Nanobody variants against a YcnI-like domain-containing protein

Our target is a YcnI-like domain-containing protein from Lichtheimiaceae: MVSTTRRTGSLFALLGFMALATEAHVTFTTDETLPGVQLNTSLAVGHGCDGSPTVSLAVSVPENVTTVEPQEIPGWNLTLTHRNGNSGPISNFTWVGGPLDPASYQAFGVLIDVPNVDVSQNNVTLYFPTVQSCQNGTNQWVFQGAEADAEAANQDPAPALIITSTPKNASEESGHGNDHASGDDQSGAQQLFGLSAALVASAFGAAYQFLL

Here is the starting nanobody, numbered sequentially along its chain: QVQLVESGGGSVQAGGSLRLSCAASGRTDIILFIAWFRQAPGKERENVAVITWDSGTTYYAESVKGRFTISRDNAKNTVYLQMNSLKPEDTAVYYCAAEDDIGKKSPEEDLGNYWGQGTQVTVSS

Folding the sequences together gives this model.
Amino acid sequence: MVSTTRRTGSLFALLGFMALATEAHVTFTTDETLPGVQLNTSLAVGHGCDGSPTVSLAVSVPENVTTVEPQEIPGWNLTLTHRNGNSGPISNFTWVGGPLDPASYQAFGVLIDVPNVDVSQNNVTLYFPTVQSCQNGTNQWVFQGAEADAEAANQDPAPALIITSTPKNASEESGHGNDHASGDDQSGAQQLFGLSAALVASAFGAAYQFLL
Amino acid sequence: QVQLVESGGGSVQAGGSLRLSCAASGRTDIILFIAWFRQAPGKERENVAVITWDSGTTYYAESVKGRFTISRDNAKNTVYLQMNSLKPEDTAVYYCAAEDDIGKKSPEEDLGNYWGQGTQVTVSS
């Protein structure tokens, strides 16, 4: 008996400011970026689905992102679906395997070629709708919009990247693979693949605790 | 919205072969992939193979590469797991699973994942 409703794990998705300290959401470890670069980041996963272990993480790629390079993870099969059969851009990538114990965290690494959009007036947000499937139940991180609106709609927010001219720790981003890759890039997101839950907790928990 | 029914399990001597079937019905047009998982006594459920629904691209766990083949019969909406050169450590309950493709559902439809009931495979030495 397992709930398949998309609100199964939402007890930890109360207000973005308070609930994010527990990292119940599936989120990017680096979630702000310059336009036109190759972002080196990860999706941080923990808590399972109401305590059930995670067995797949399926990520939908927005149409204006033409290149992603999801990383192989020991114990997981990385599967790819393309637009237009086998010849188009990746439309979905999925890690199937595990299981990932709900008490553990796993960072799922991905390189993302960020579109070169105009952010001179406003930031641009990309959403990567994600389904976390467990041995029992699912969490559907698919709401596209602000976290407060997700809470008002009783839905779980999709992992989001904010494209901005002033990203946090801008010197940590990798350059675009086929562009003028900056020599001041830092590959912080890939370095967060360690087994330490502290990397994920410190990136999210400490910052949000001080904002309360 | 999707129903999965496994069949083809049974007992076989080491070195033998079995073919498992996973028949999908209902809204099969929205399936992203079909995967086979297995669970041996006292062990965690593990992925064995995956086939993407639209393109038929296949992926395998390292422990079964070269011995197992996943395939799909489009006319029957059925996925097969051909298991050759079976070993006692392949003994498990085998489950098929499916997941919906977000891009093929309207925004108001819930996403789902689906499991079959499981079929026992026993490999004796």

Every structure and binding effect we discuss is a computed prediction, not a measurement.

Trial 1 makes two replacements in the binder's CDR3 loop, D101S and E108D, where neither original residue steadily touches the target. The model suggests that they leave affinity far lower than before. No reliable bound structure emerges, so contacts cannot tell us why. The starting design remains our parent sequence, the one each trial builds on until a variant outranks it.

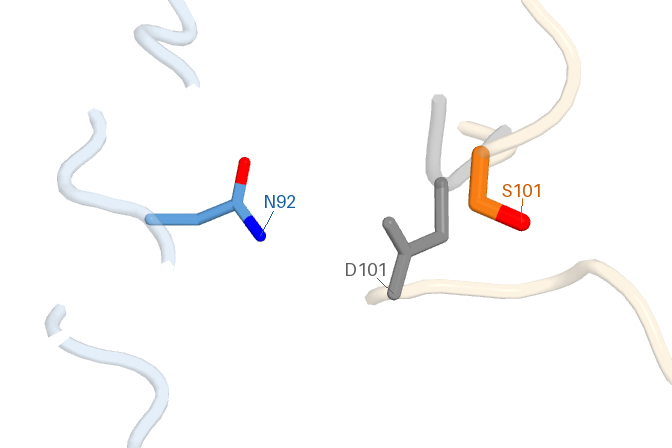
D101S is overlaid on the parent pose near target N92, with the old side chain gray, the new one orange and the target residue blue. Dashes in these pictures mark polar contacts in a single prediction; the description keeps to bonds found in a majority of the models.

Trial 2 combines L32F in CDR1, T57I in CDR2 and L111P in CDR3. Binder L32 rests against target T81 and N92, T57 grazes target N86, and the L111 backbone hydrogen-bonds to target Q140. This variant is predicted to be a much weaker hit than the parent sequence, with no trustworthy pose. Proline might disturb that backbone bond, but any of the three could be responsible.

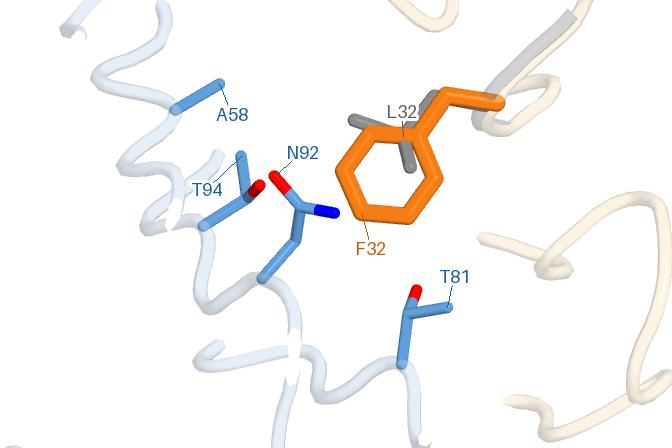
L32F is overlaid on the parent pose beside target T81, N92 and T94.

Trial 3 is D110W, at a CDR3 position without lasting target contact. Afterward, the binder is expected to hold on far more loosely than the parent sequence. It cannot be placed with confidence; perhaps the bulky ring upsets the loop's shape.

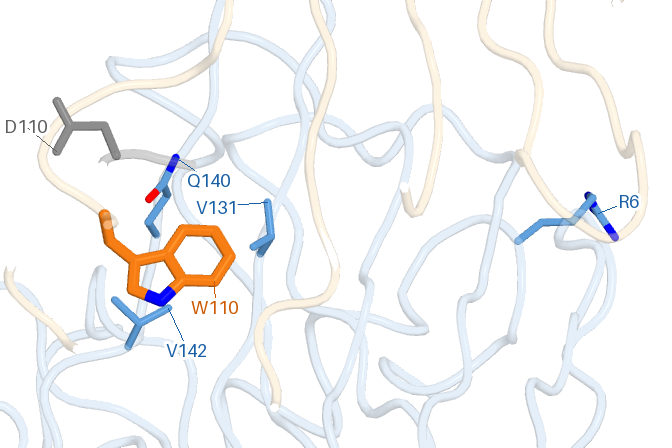
D110W appears with target R6, V131, Q140 and V142.

Trial 4 is L32D, replacing the binder leucine that lies against target T81 and N92. Compared with the parent sequence, it shows a predicted gain in affinity, and we carry it forward. The aspartate only brushes target T81 and T94, but binder D101 gains a hydrogen bond to target N92, and binder Y59 gains one to the target L78 backbone. A small polar residue probably suits this polar patch and lets its neighbours settle.

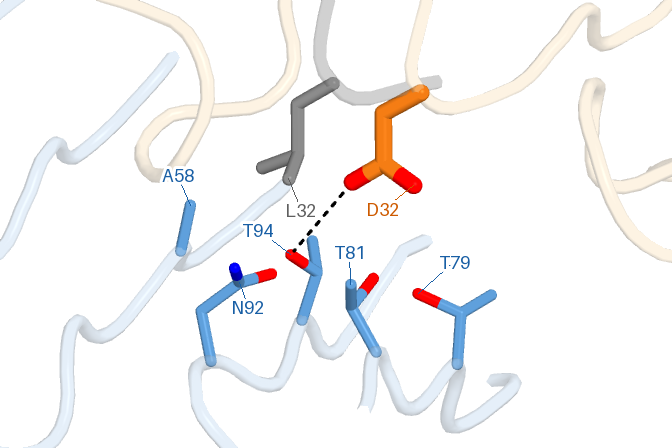
L32D is shown among target T79, T81, N92 and T94.

Trial 5 is D100P, in CDR3, where the aspartate has no regular partner on the target. Its computed effect on binding is strongly unfavorable, and no dependable pose results. Proline restricts the backbone, which this version of the loop may not tolerate.

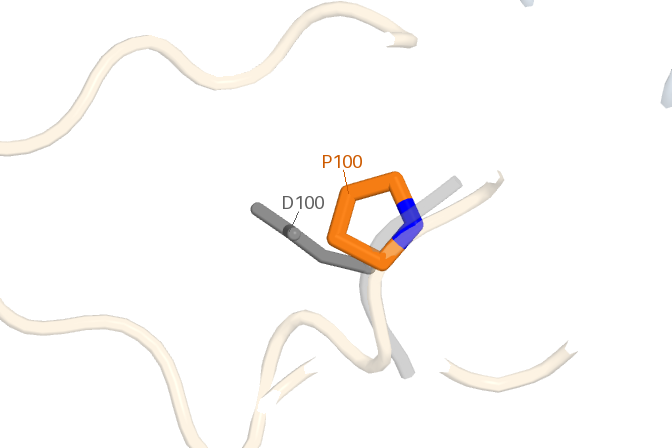
D100P is overlaid on the parent pose, with no target residue close enough to draw.

Trial 6 is E99Q, at a CDR3 glutamate that hydrogen-bonds to target S56 and S133. The model suggests that this leaves affinity much lower, and it finds no convincing complex. An amide alone may be a poor substitute for a carboxylate that accepts bonds from both serines.

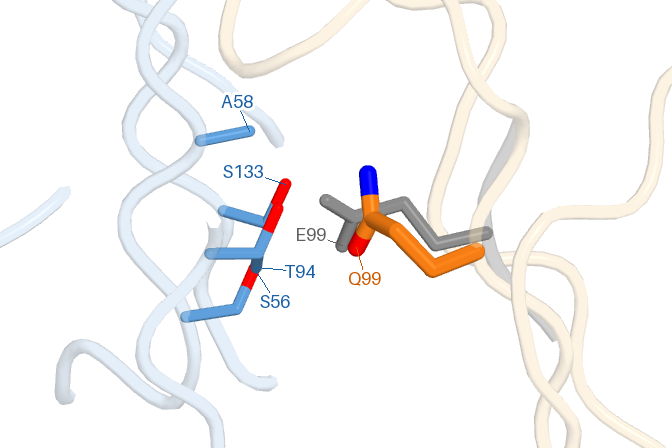
E99Q is overlaid on the parent pose near target S56 and S133.

Trial 7 takes E108D by itself, shortening a CDR3 side chain that makes no steady target contact. The result is a far weaker predicted hit than the parent sequence, without a reliable pose. The charge is unchanged, and contacts do not explain the loss.

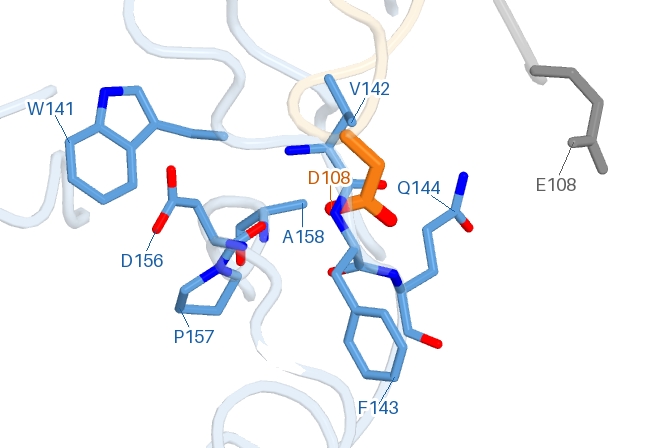
E108D is overlaid on the parent pose near target W141, V142, F143 and Q144.

Trial 8 pairs E99Q with N113L, both in CDR3. Binder E99 bonds to target S56 and S133, while binder N113 leans on that same S133. After these replacements, the binder is expected to hold on far more tightly, and it becomes the parent sequence. Binder Q99 keeps the S56 bond, and L113 rests against S133 and bonds to it through its backbone. Binder D32 also gains a hydrogen bond to target T81. Since E99Q alone fares badly, the leucine appears to compensate, perhaps by taking over at S133.

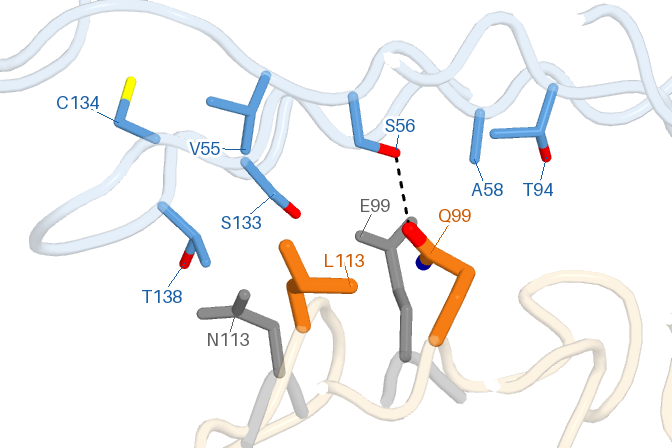
E99Q and N113L appear with target V55, S56, S133 and T138.

Trial 9 combines F33Q in CDR1 with Y59R in CDR2. Binder F33 covers target T79, T94 and V96; Y59 lies across target N77 and T79 and bonds to the L78 backbone. Relative to the parent sequence, we see a large loss of modelled affinity. Yet the glutamine forms hydrogen bonds to target N77 and T79, and the arginine forms a salt bridge with target E72. These polar contacts apparently cannot repay the lost aromatic packing and the bonds lost elsewhere.

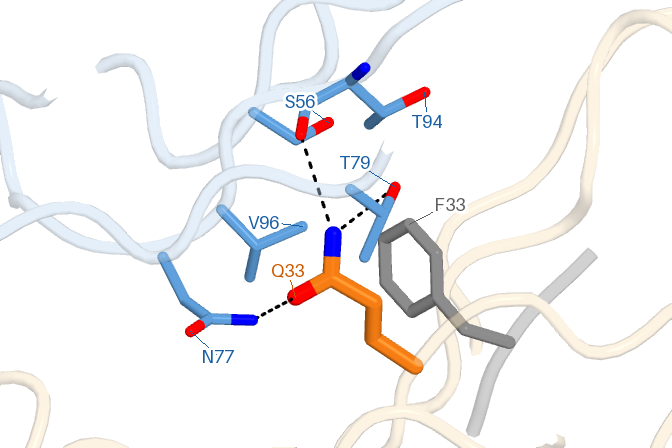
F33Q is shown with target N77, T79, T94 and V96.

Trial 10 makes D101N and L111Y, at CDR3 residues that hydrogen-bond to target N92 and Q140, respectively. The predicted effect on binding is unfavorable. Both bonds survive, and the tyrosine reaches target V131 and V142. However, binder I102 leaves target A58 and V59, and binder L113 loses its backbone bond, suggesting a costly shift of the loop.

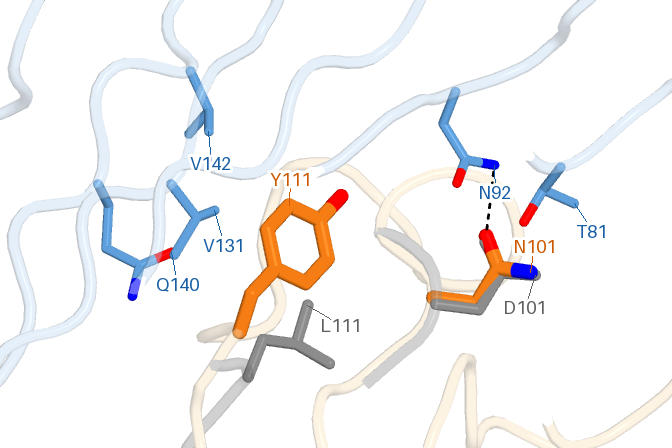
L111Y and D101N appear with target N92, V131, Q140 and V142.

Trial 11 brings together D32Y, W53S and L111Y. Binder D32 bonds to target T81, W53 in CDR2 has no consistent contact, and the L111 backbone bonds to target Q140. The model suggests that affinity ends up far lower than before. Binder Y32 meets target T81, N92 and T94, S53 stays unengaged, and Y111 meets target V131 and V142. Binder F33 loses target T79 and I102 shifts again, so crowding at either tyrosine is plausible.

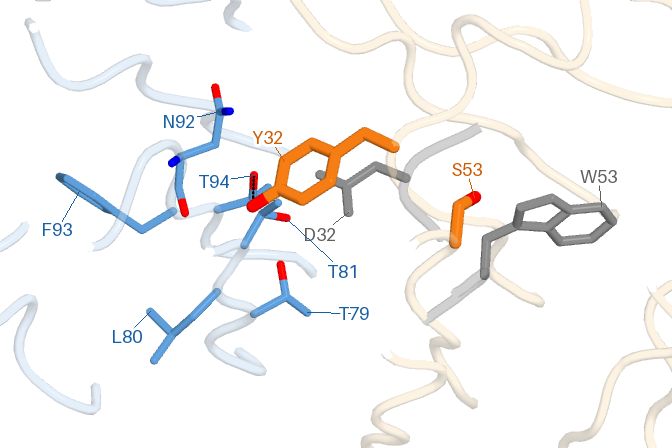
D32Y and W53S are shown with target T79, T81, N92 and T94.

Trial 12 combines Y59H, G103M and L111F. Binder Y59 spans target N77 to T79, G103 in CDR3 skims target N92, and L111 bonds to target Q140. This is a much weaker computed hit than the parent sequence. The histidine gives up T79, the methionine rests on N92, and the phenylalanine reaches target V131 and V142. Binder I102 shifts and L113 loses its backbone bond, so the cost may be shared between CDR2 and CDR3.

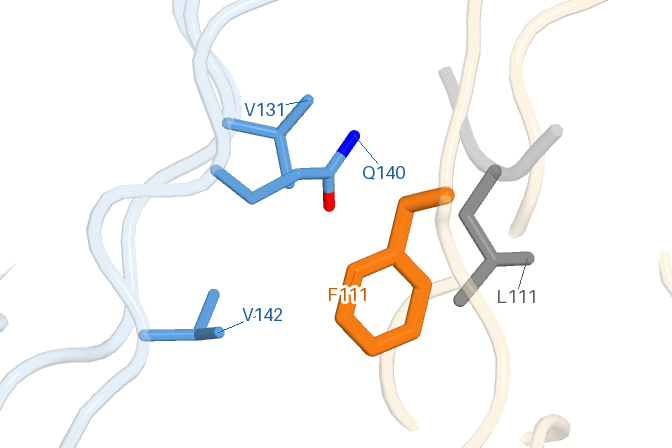
L111F appears beside target V131, Q140 and V142.

Trial 13 isolates D32Y, replacing the binder aspartate bonded to target T81. The binder is now predicted to hold on much more loosely than the parent sequence. Tyrosine touches more of the target, including L80, N92 and T94, and bonds to T79. But the T81 bond disappears and binder F33 loses its contact with T79, suggesting that the ring displaces a useful neighbour.

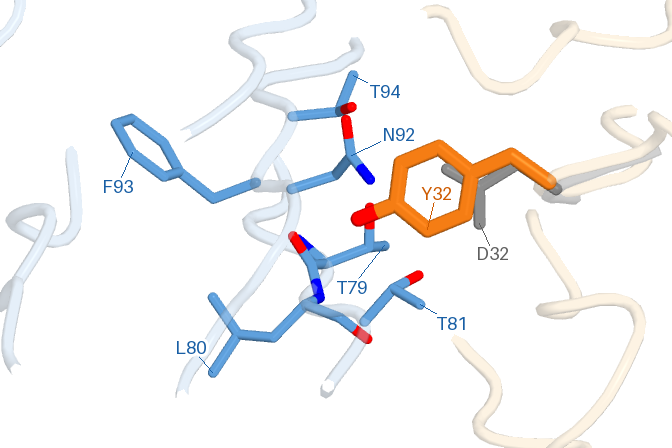
D32Y is shown among target T79, L80, T81, N92 and T94.

Trial 14 makes I30S, F33A and L111P. Binder I30, in CDR1, has no steady contact, F33 covers target T79, T94 and V96, and L111 bonds to target Q140. Against the parent sequence, the variant shows a steep loss of predicted affinity and no credible pose. Removing the ring or constraining the backbone could each contribute.

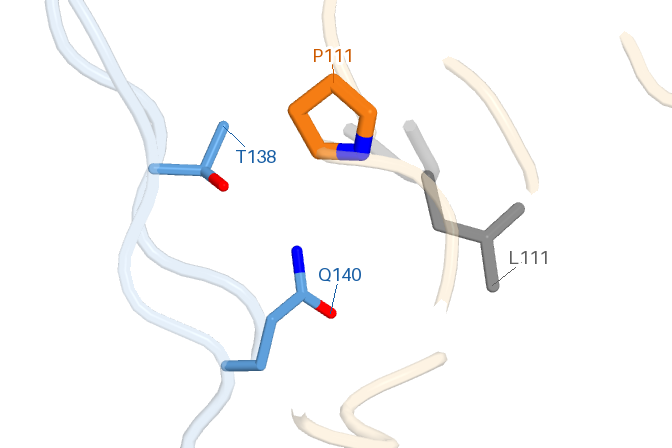
L111P is overlaid on the parent pose near target T138 and Q140.

Trial 15 pairs T52L in CDR2 with I102M in CDR3. The threonine touches target T79, and the isoleucine nestles against target A58, V59, S60 and V131. The computed effect on binding is unfavorable. Both new residues keep those contacts, and methionine adds target P129. The cost may lie elsewhere, since binder F33 loses target T79 and framework W115 loses its bond to the target Q135 backbone.

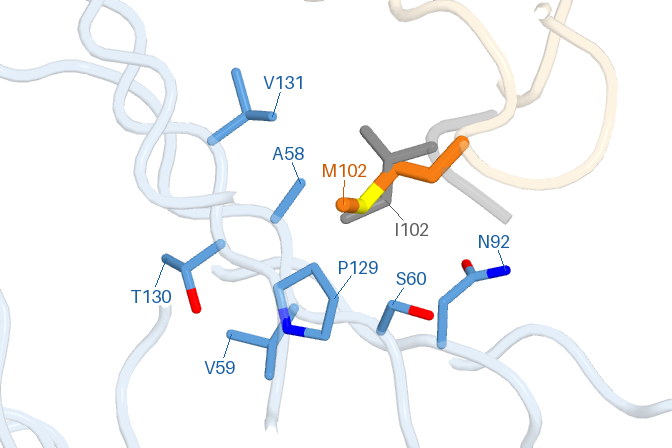
I102M appears with target A58, V59, S60, P129 and V131.

Trial 16 combines D100P, G103S and L111Y in CDR3. Binder D100 has no lasting contact, G103 grazes target N92, and the L111 backbone bonds to target Q140. The model suggests that these leave affinity higher than before, so we keep all three. The serine hydrogen-bonds to N92, the tyrosine rests on target V131 while retaining its backbone bond, and binder E109 adds a backbone bond to Q140. Proline makes no steady contact. This time binder I102 keeps its partners, so the combination may let the loop accommodate tyrosine, though no single replacement can take the credit.

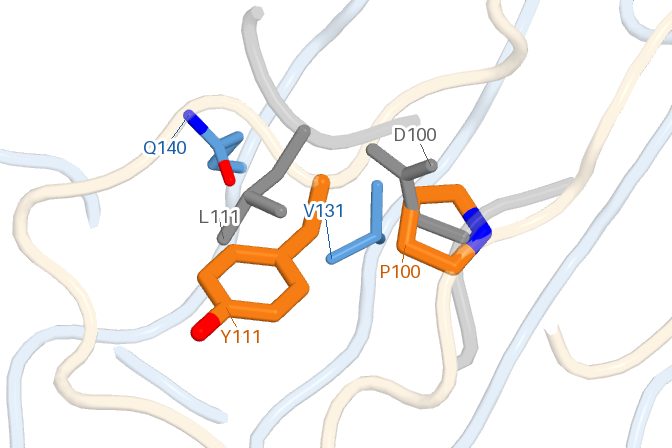
L111Y and D100P are shown with target V131 and Q140.

The best design overall carries L32D, E99Q, D100P, G103S, L111Y and N113L, and is predicted to bind far better than the start: QVQLVESGGGSVQAGGSLRLSCAASGRTDIIDFIAWFRQAPGKERENVAVITWDSGTTYYAESVKGRFTISRDNAKNTVYLQMNSLKPEDTAVYYCAAQPDISKKSPEEDYGLYWGQGTQVTVSS

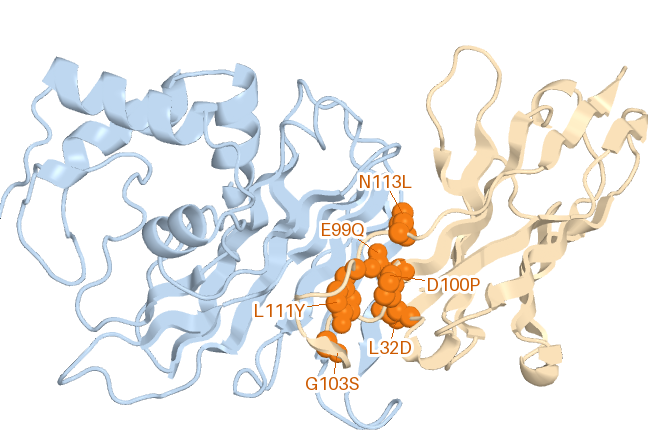
The final complex shows the target in pale blue and the binder in pale orange, with side chains that differ from the start as orange spheres.

So what does this target want? The predictions favor aromatic binder residues F33, F37 and Y59 over the target strands bearing V55, T79 and V96. They favor small polar groups at binder positions 32, 101 and 103, bonding to target T81 and N92. In CDR3, they favor Q99 together with L113 at target S56 and S133, I102 seated against target A58 and V59, and a backbone bond from position 111 to target Q140, with tyrosine there when P100 and S103 accompany it.

They disfavor a bulky ring at binder position 32, E108D, D110W, and the combinations that strip the ring from 33 or put proline at 111. They also favor judging CDR3 replacements in company, since E99Q and D100P each fare badly alone yet belong to the best predicted design.